Fitting a nanobody to the UPF0346 protein AKA01nite_12130

The target is AKA01nite_12130, a UPF0346 protein from Lactobacillales; the sequence used here may be one domain of it.

Target sequence: MRRSFYHYVKTLRDPYKKDNITLFANAVDNDGTFPKHSTHYNELSDYLEMNGDYVISMEVFDEVFQMYKDNNK

Starting nanobody: QVQLQESGGGLVQPGGSLRLSCAASGSISSILSKGWYRQTPGNQRELVATIAEGGRIKYADSLKGRFTISRENAENTVYLQMNSLKPEDTAIYYCKYRLQIGEYGSETYWGQGTQVTVSS

Here is the predicted structure of the unmutated complex.
């Protein structure tokens, strides 16, 4: 993959949208400890379960990760 | 094809202890995390403790130092040791497993719940 999950997710930010994907992206952008170079599902999953109190559900993460895979060619 | 069975709940006096266990059976794929949640009537399930595949552990801040999560990997079992129990700990306790599905994705499984009642 050419860019990291963090850098992909930043493209989804919008301070005025309230859908779950946008809320996730805004929160990740504000997370100063997020793994900014990771491309790996299991590493990101583990991080978010331990440090991602802002995540509404891990299903949102799974959806965004699928989008990342589909758009990071 | 995954079933979770909790055990170890019951009635206990304040200050007492209980140990919950949860065994997983069926077609167990890679486990991303397992843990315990609890729920009182009219409220959402809240985290008690979770342990990730790599062994890192998270506890709810309000339970600090009273509860201990542990696991037995060979038996697909997770435990919750609850000490110094208070009436506020009265709830239905659910175990939760999150299993990896395919290369990217997961599925969550819940047990049926076990009642813990802390009362004089």
């Amino acid at each position: 993959m050419r860019r990291s999950f963090y850098h992909y997710v930043k493209t989804l930010r919008d301070p005025y949208k309230k859908d779950n994907i946008t809320l996730f992206a805004n929160a990740v952008d504000n997370d100063g400890t997020f793994p900014k170079h990771s491309t790996h599902y299991n590493e990101l999953s583990d991080y978010l379960e331990m440090n991602g109190d802002y995540v509404i559900s891990m299903e949102v993460f799974d959806e965004v990760f699928q989008m990342y895979k589909d758009n990071n060619k | 094809q995954v079933q979770l069975q909790e055990s170890g709940g019951g009635l206990v006096q304040p200050g007492g202890s209980l140990r919950l266990s949860c065994a997983a059976s069926g077609s167990i794929s890679s486990i991303l995390s397992k843990g315990w949640y609890r729920q009182t009537p009219g409220n959402q399930r809240e985290l008690v403790a979770t342990i990730a595949e790599g062994g890192r552990i998270k506890y709810a801040d309000s339970l600090k130092g009273r509860f201990t999560i542990s696991r037995e990997n060979a038996e697909n079992t997770v435990y919750l040791q609850m000490n110094s129990l208070k009436p506020e700990d009265t709830a239905i306790y659910y175990c939760k497993y999150r299993l990896q599905i395919g290369e990217y994705g997961s599925e969550t499984y819940w047990g049926q719940g076990t009642q813990v009642t802390v009362s004089s």

The site on the target is mostly helical. It combines acidic residues (Asp46, Glu49, Asp53, Asp62) with nonpolar and aromatic ones (Tyr41, Met50, Met58, Phe65). Residues are numbered sequentially along each chain, without an antibody numbering scheme.

Every structure and effect here comes from a model that predicts the complex and assesses its interface, with nothing measured. Each trial makes one or more swaps in the baseline, the best nanobody so far.

What happens with R56Q + R98Q, which turns arginines in the binder's CDR2 and CDR3 loops into glutamines?

Prediction: Predicted affinity is far lower, and the starting design remains the baseline. Binder Arg56 forms a salt bridge with target Asp46 and rests against Met50. Binder Arg98 pairs with the target's Glu49 and Asp62, hydrogen bonds to its Tyr41 and Ser45, and lies against its Met58. The variant cannot be placed reliably. Losing positive charge at an acidic site is a likely cause, though the swaps cannot be judged separately.

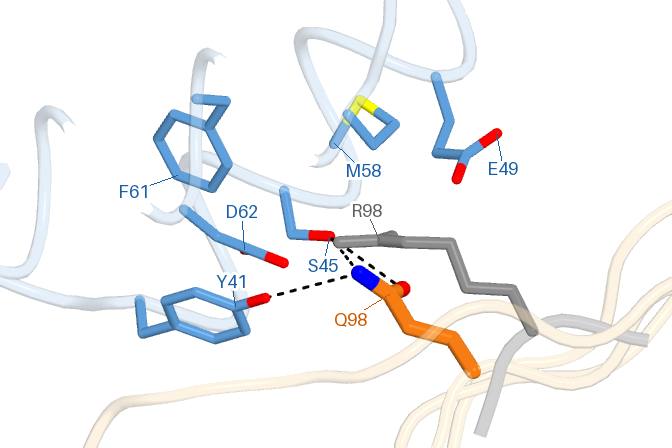
R98Q is shown near target Tyr41, Ser45, Glu49 and Asp62, with the old side chain gray, the new one orange and target residues blue. Dashes in these pictures mark polar contacts in a single prediction; the discussion ignores those that don't recur across predictions.

How does the binder fare with R56Y alone?

Prediction: Predicted affinity decreases, so the swap is dropped. Binder Tyr56 still lies against target Met50, and binder Gln100 gains contact with target Tyr41, but the salt bridge to target Asp46 is gone. The ring seems to replace arginine's packing without making up for its charge.

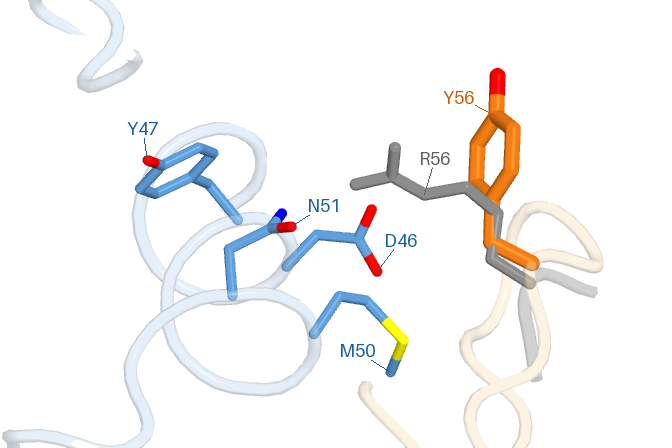
R56Y is shown with target Asp46, Tyr47, Met50 and Asn51.

What about L32T + Y104D, which makes CDR1 and CDR3 more polar?

Prediction: Predicted affinity decreases sharply, and the baseline stands. Binder Leu32 only grazes the target, while binder Tyr104 lies against target Phe65 and Lys69. No dependable arrangement emerges for the variant. Aspartate removes a broad ring and adds negative charge near an acidic surface, which may explain the loss, but the threonine could contribute too.

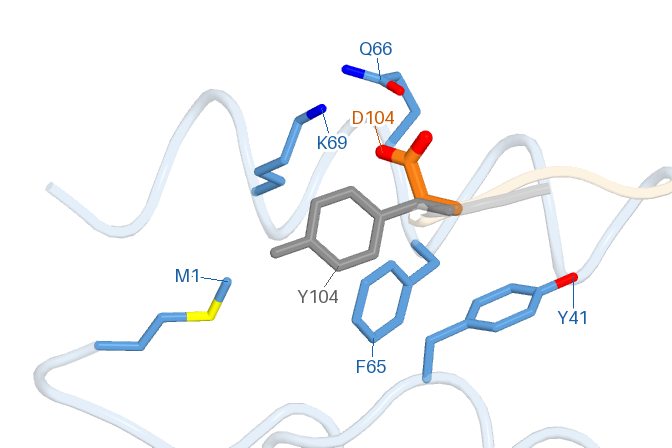
Y104D, overlaid on the baseline pose, is shown with target Tyr41, Phe65, Gln66 and Lys69.

What does S33Y do in CDR1?

Prediction: Predicted affinity is much lower, so serine stays. Binder Ser33 hydrogen bonds to target Glu49, whereas with tyrosine the binder's placement becomes uncertain. Both side chains carry a hydroxyl, but tyrosine holds it much farther from the backbone, on a ring that probably lacks room here.

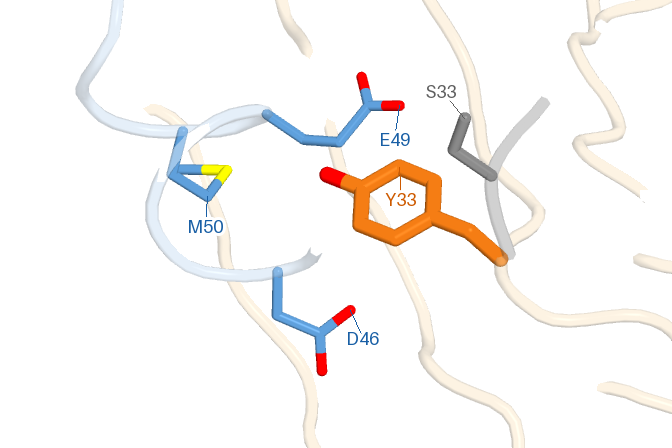
S33Y is shown with target Asp46, Glu49 and Met50.

What follows from R98N on its own?

Prediction: There is a large decrease in predicted affinity, and the swap is discarded. The model finds no convincing complex. Asparagine can hydrogen bond, but it is short and neutral, so it presumably cannot span target Glu49 and Asp62 as binder Arg98 does. This time the loss belongs to one position.

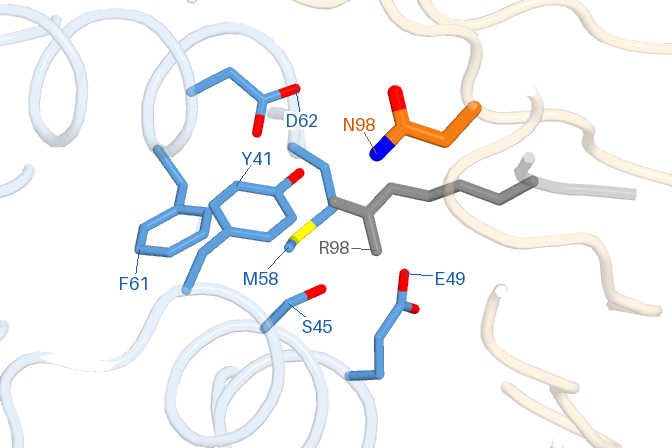
R98N is shown with target Tyr41, Ser45, Glu49, Met58 and Asp62.

How does K58F, a ring in place of a charge in CDR2, turn out?

Prediction: Predicted affinity is far lower, and lysine is retained. Binder Lys58 lies along target Met50 and forms a salt bridge with target Asp53; the variant has no trustworthy placement. Phenylalanine could in principle pack against methionine, so the missing charge or the ring's rigid bulk is the likely trouble.

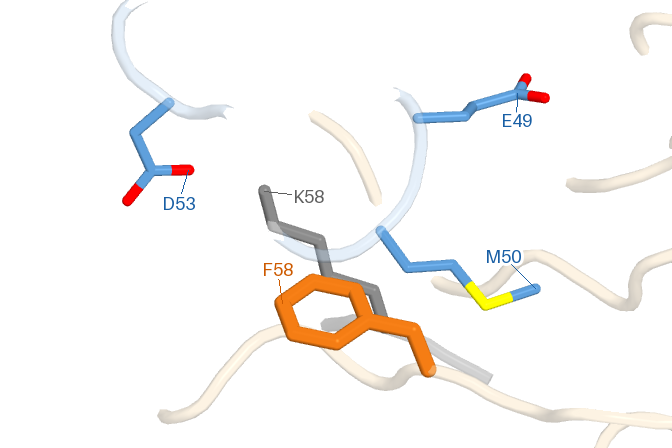
K58F is shown with target Glu49, Met50 and Asp53.

Back in CDR1, what is the effect of S33R?

Prediction: Predicted affinity is lower, leaving the baseline unchanged. In place of serine's hydrogen bond, binder Arg33 forms salt bridges with target Asp46 and Glu49 and packs against the latter. Binder Lys58 gains a hydrogen bond to the backbone of target Glu49, while the backbone of binder Gly105 loses its bond to target Tyr41. The contacts alone do not explain the decrease, but together with the tyrosine result it suggests that this position prefers a small residue.

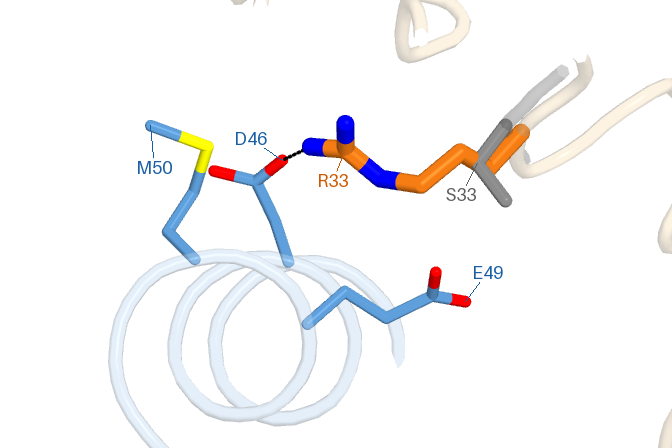
S33R is shown with target Asp46, Glu49 and Met50.

What comes of G54S in CDR2?

Prediction: Predicted affinity increases, and this design becomes the baseline. Binder Gly54 has no consistent contact with the target, whereas Ser54 hydrogen bonds to target Asp46. Binder Ser33 also settles against target Glu49. A small hydroxyl side chain appears able to reach the carboxylate without crowding its neighbors.

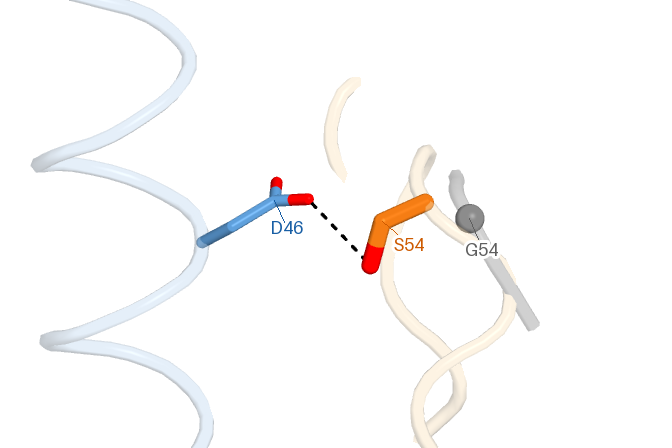
G54S is shown with target Asp46.

Where does L32D + G105N take the design?

Prediction: Predicted affinity decreases greatly, and neither swap is kept. In this baseline, binder Leu32 rests on target Tyr41, and binder Gly105 brushes target Tyr41 and Asp62. The variant's position is unresolved. Trading a nonpolar contact for a carboxylate near an acidic surface is plausibly costly, although the asparagine's share is unknown.

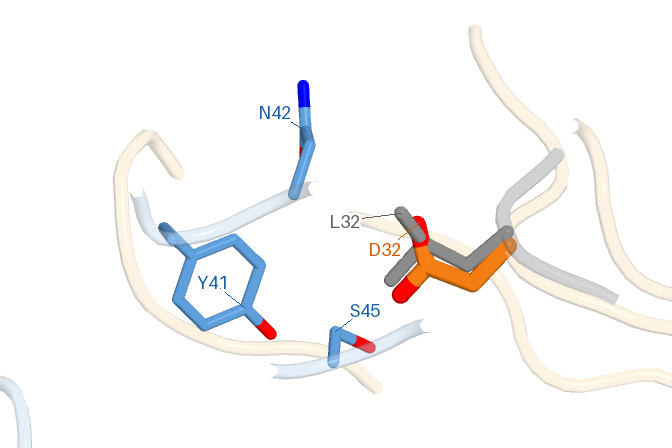
L32D is shown with target Tyr41, Asn42 and Ser45.

What does a charge reversal in CDR2, E53R, bring?

Prediction: Predicted affinity is about the same, so the baseline keeps glutamate. Binder Glu53 and Arg53 each hydrogen bond to target Asn42. Extra positive charge is apparently not enough in itself, even against an acidic target; this arginine finds no salt bridge.

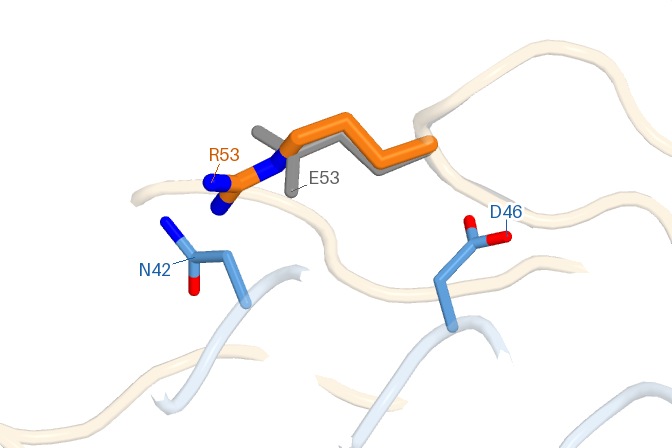
E53R is shown with target Asn42 and Asp46.

How about L32I + T50Y + R56L + Q100T, spread over all three binding loops?

Prediction: Predicted affinity is much lower, and the set is dropped. In the baseline, binder Leu32 and Gln100 lie against target Tyr41, binder Arg56 lies against target Met50, and binder Thr50 skims target Glu49 and Met50. The variant cannot be positioned with confidence. Tyrosine may crowd the interface, or the other swaps may disturb its packing, but no single cause can be isolated.

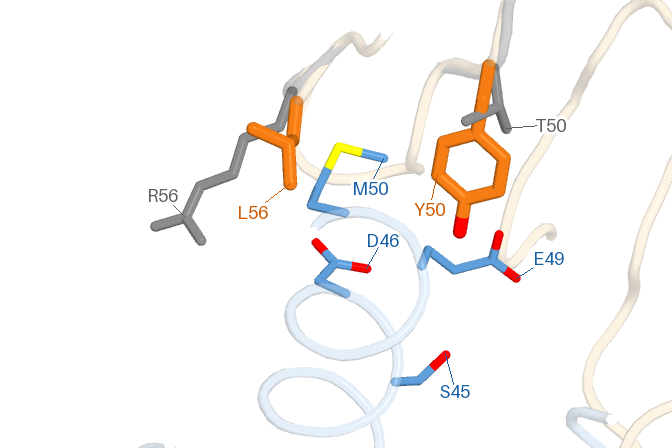
T50Y + R56L, overlaid on the baseline pose, is shown with target Ser45, Asp46, Glu49 and Met50.

What results from S54N + I57T + G105T + T108Y, in CDR2 and CDR3?

Prediction: Predicted affinity decreases steeply, and the baseline holds. Binder Asn54 only grazes target Asp46, where serine makes a hydrogen bond. Binder positions 57 and 105 remain in marginal contact. Binder Tyr108, unlike the threonine it replaces, lies against target Met58 and bonds to its backbone, and binder Thr50 gains contact with target Met50. However, binder Leu32, Ser33 and Arg56 lose their packing against target Tyr41, Glu49 and Met50, respectively. These scattered losses seem to outweigh the gains.

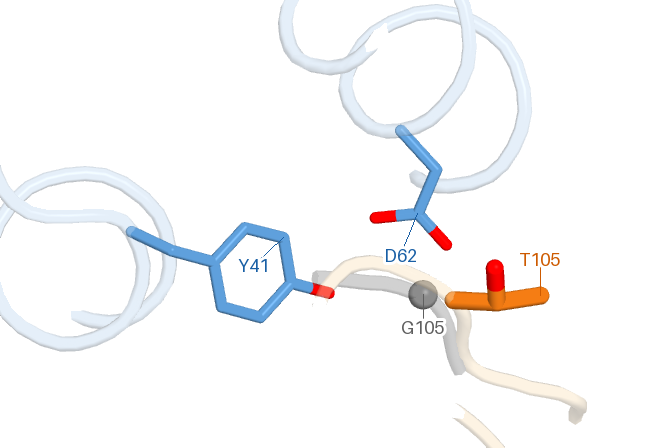
G105T is shown with target Tyr41 and Asp62.

What happens with A52V + Q100L, which makes CDR2 and CDR3 more nonpolar?

Prediction: Predicted affinity is higher, and both swaps join G54S in the baseline. Binder Ala52 scarcely reaches the target, while Val52 fits against target Asp46, Glu49 and Met50. Binder Leu100 keeps glutamine's contact with target Tyr41. Elsewhere, binder Tyr104 gains a hydrogen bond to target Gln66, and binder Ser33 loses its packing against target Glu49. Valine may fill a gap and leucine may suit the aromatic ring, but the credit goes to the pair.

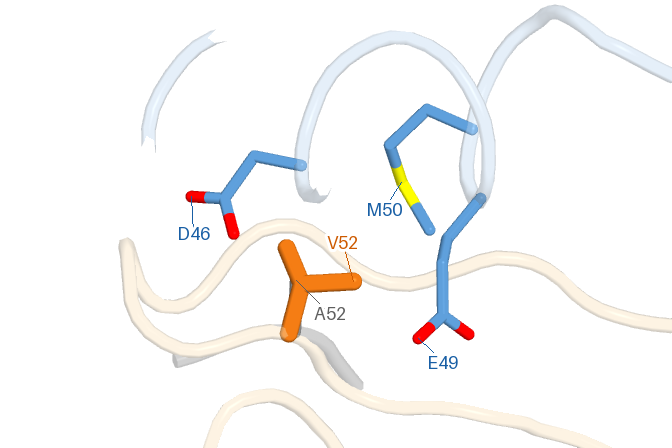
A52V is shown with target Asp46, Glu49 and Met50.

How does this baseline respond to R56K + R98F?

Prediction: Predicted affinity is far lower, so both arginines stay. No reliable complex is modelled. Lysine preserves the charge of binder Arg56 and could still lie along target Met50. Phenylalanine, though, cannot supply the salt bridges and side-chain hydrogen bonds of binder Arg98. Given the R98N result, it is the likelier cause.

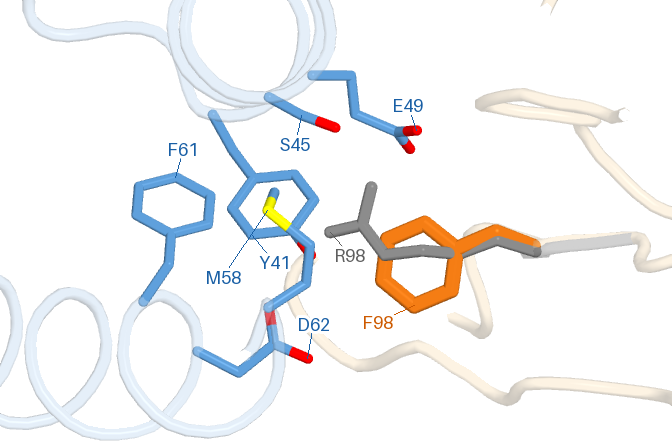
R98F, overlaid on the baseline pose, is shown with target Tyr41, Ser45, Glu49, Met58 and Asp62.

What should we expect from L32D + S54L + I57V + Y104F?

Prediction: Predicted affinity decreases by a wide margin, and none of the swaps is kept. Binder Asp32 trades leucine's packing against target Tyr41 for a hydrogen bond to target Ser45. Binder Leu54 loses serine's bonds to target Asp46, and binder position 57 stays marginal. Binder Phe104 still meets target Phe65 and Lys69 but gives up Tyr41 and Gln66.

Elsewhere, binder Ser106 gains hydrogen bonds to target Tyr41, binder Val52 loses target Met50, and binder Glu53 no longer bonds to target Asn42 or sits near Asp46. The losses at binder positions 32 and 54 echo earlier trials, though the missing tyrosine hydroxyl may also matter.

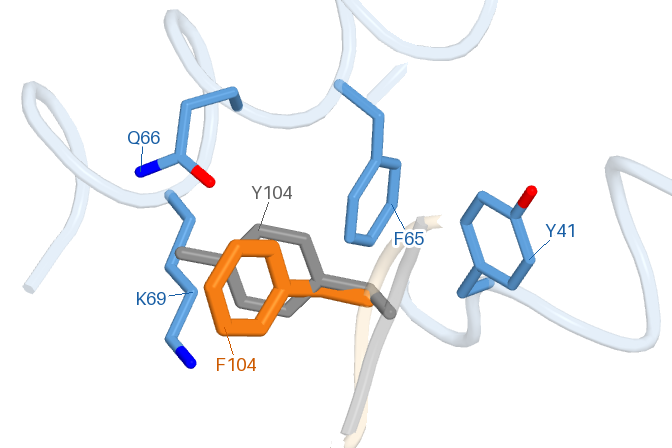
Y104F is shown with target Tyr41, Phe65, Gln66 and Lys69.

What does T50L + I57S + G105R + T108Y do in CDR2 and CDR3?

Prediction: Predicted affinity increases, and all four swaps enter the baseline. Binder Leu50 presses against target Glu49, which threonine only skims. Binder Tyr108 replaces a faint contact with target Glu59 by packing against target Met58 and bonding to its backbone. Binder Ser57, like isoleucine, hardly meets target Met50, and binder Arg105 merely brushes target Asp62, losing glycine's backbone bond to target Tyr41.

Target Glu49 also gains a backbone hydrogen bond from binder Lys58 and packing from binder Arg98, while losing binder Val52. Binder Tyr104 lets go of target Gln66. The added packing plausibly helps, but T108Y makes the same contacts in an earlier set with far lower predicted affinity, so the gain belongs to the combination.

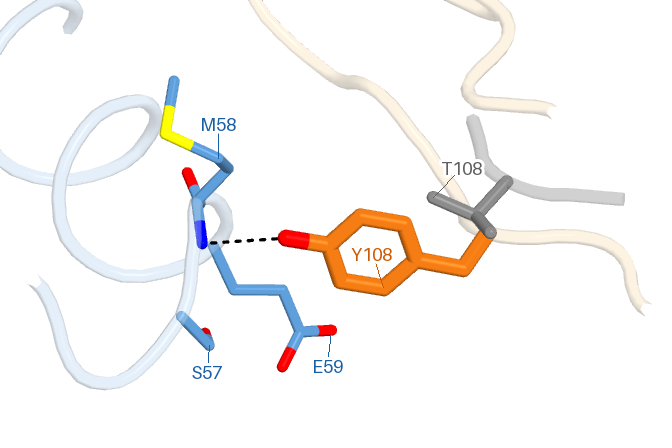
T108Y is shown with target Ser57, Met58 and Glu59.

This design is the best overall, carrying T50L + A52V + G54S + I57S + Q100L + G105R + T108Y. Its predicted affinity is far higher than the starting nanobody's, and its interface is modelled with confidence.

Final nanobody: QVQLQESGGGLVQPGGSLRLSCAASGSISSILSKGWYRQTPGNQRELVALIVESGRSKYADSLKGRFTISRENAENTVYLQMNSLKPEDTAIYYCKYRLLIGEYRSEYYWGQGTQVTVSS

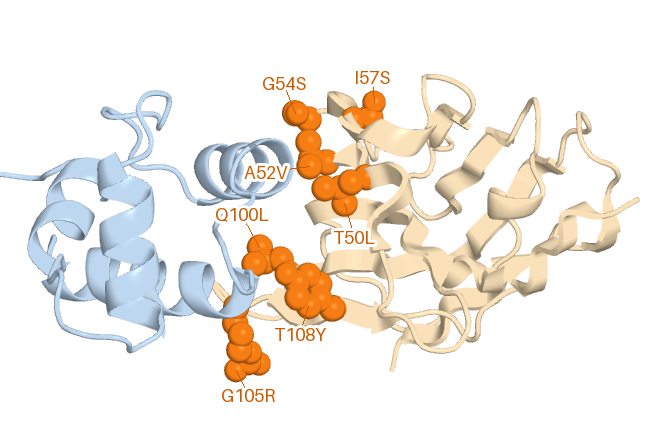
The whole final complex is shown with the target pale blue, the binder pale orange and the side chains that differ from the start as orange spheres.

So what does this target want from a binder? The predictions favor long, positive side chains where they can reach its carboxylates: binder Arg98 between target Glu49 and Asp62, and binder Lys58 beside target Asp53. They favor small hydrogen bond donors at binder positions 33 and 54, facing target Glu49 and Asp46. Binder Ser106 similarly bonds to target Asp62, though no swap tests it. At binder position 56, arginine is preferred to tyrosine, even though it ends up only packing against target Met50.

Around these, the predictions favor nonpolar and aromatic packing, on the evidence of combined swaps. Binder Leu32 and Leu100 meet target Tyr41, binder Leu50 and Val52 cover the target helix from Asp46 to Met50, binder Tyr104 lies against target Tyr41, Phe65 and Lys69, and binder Tyr108 reaches target Met58.

They disfavor removing the charge at binder position 58 or 98, bulky residues at 33, and combinations that put aspartate at 32 or 104 or a residue larger than serine at 54.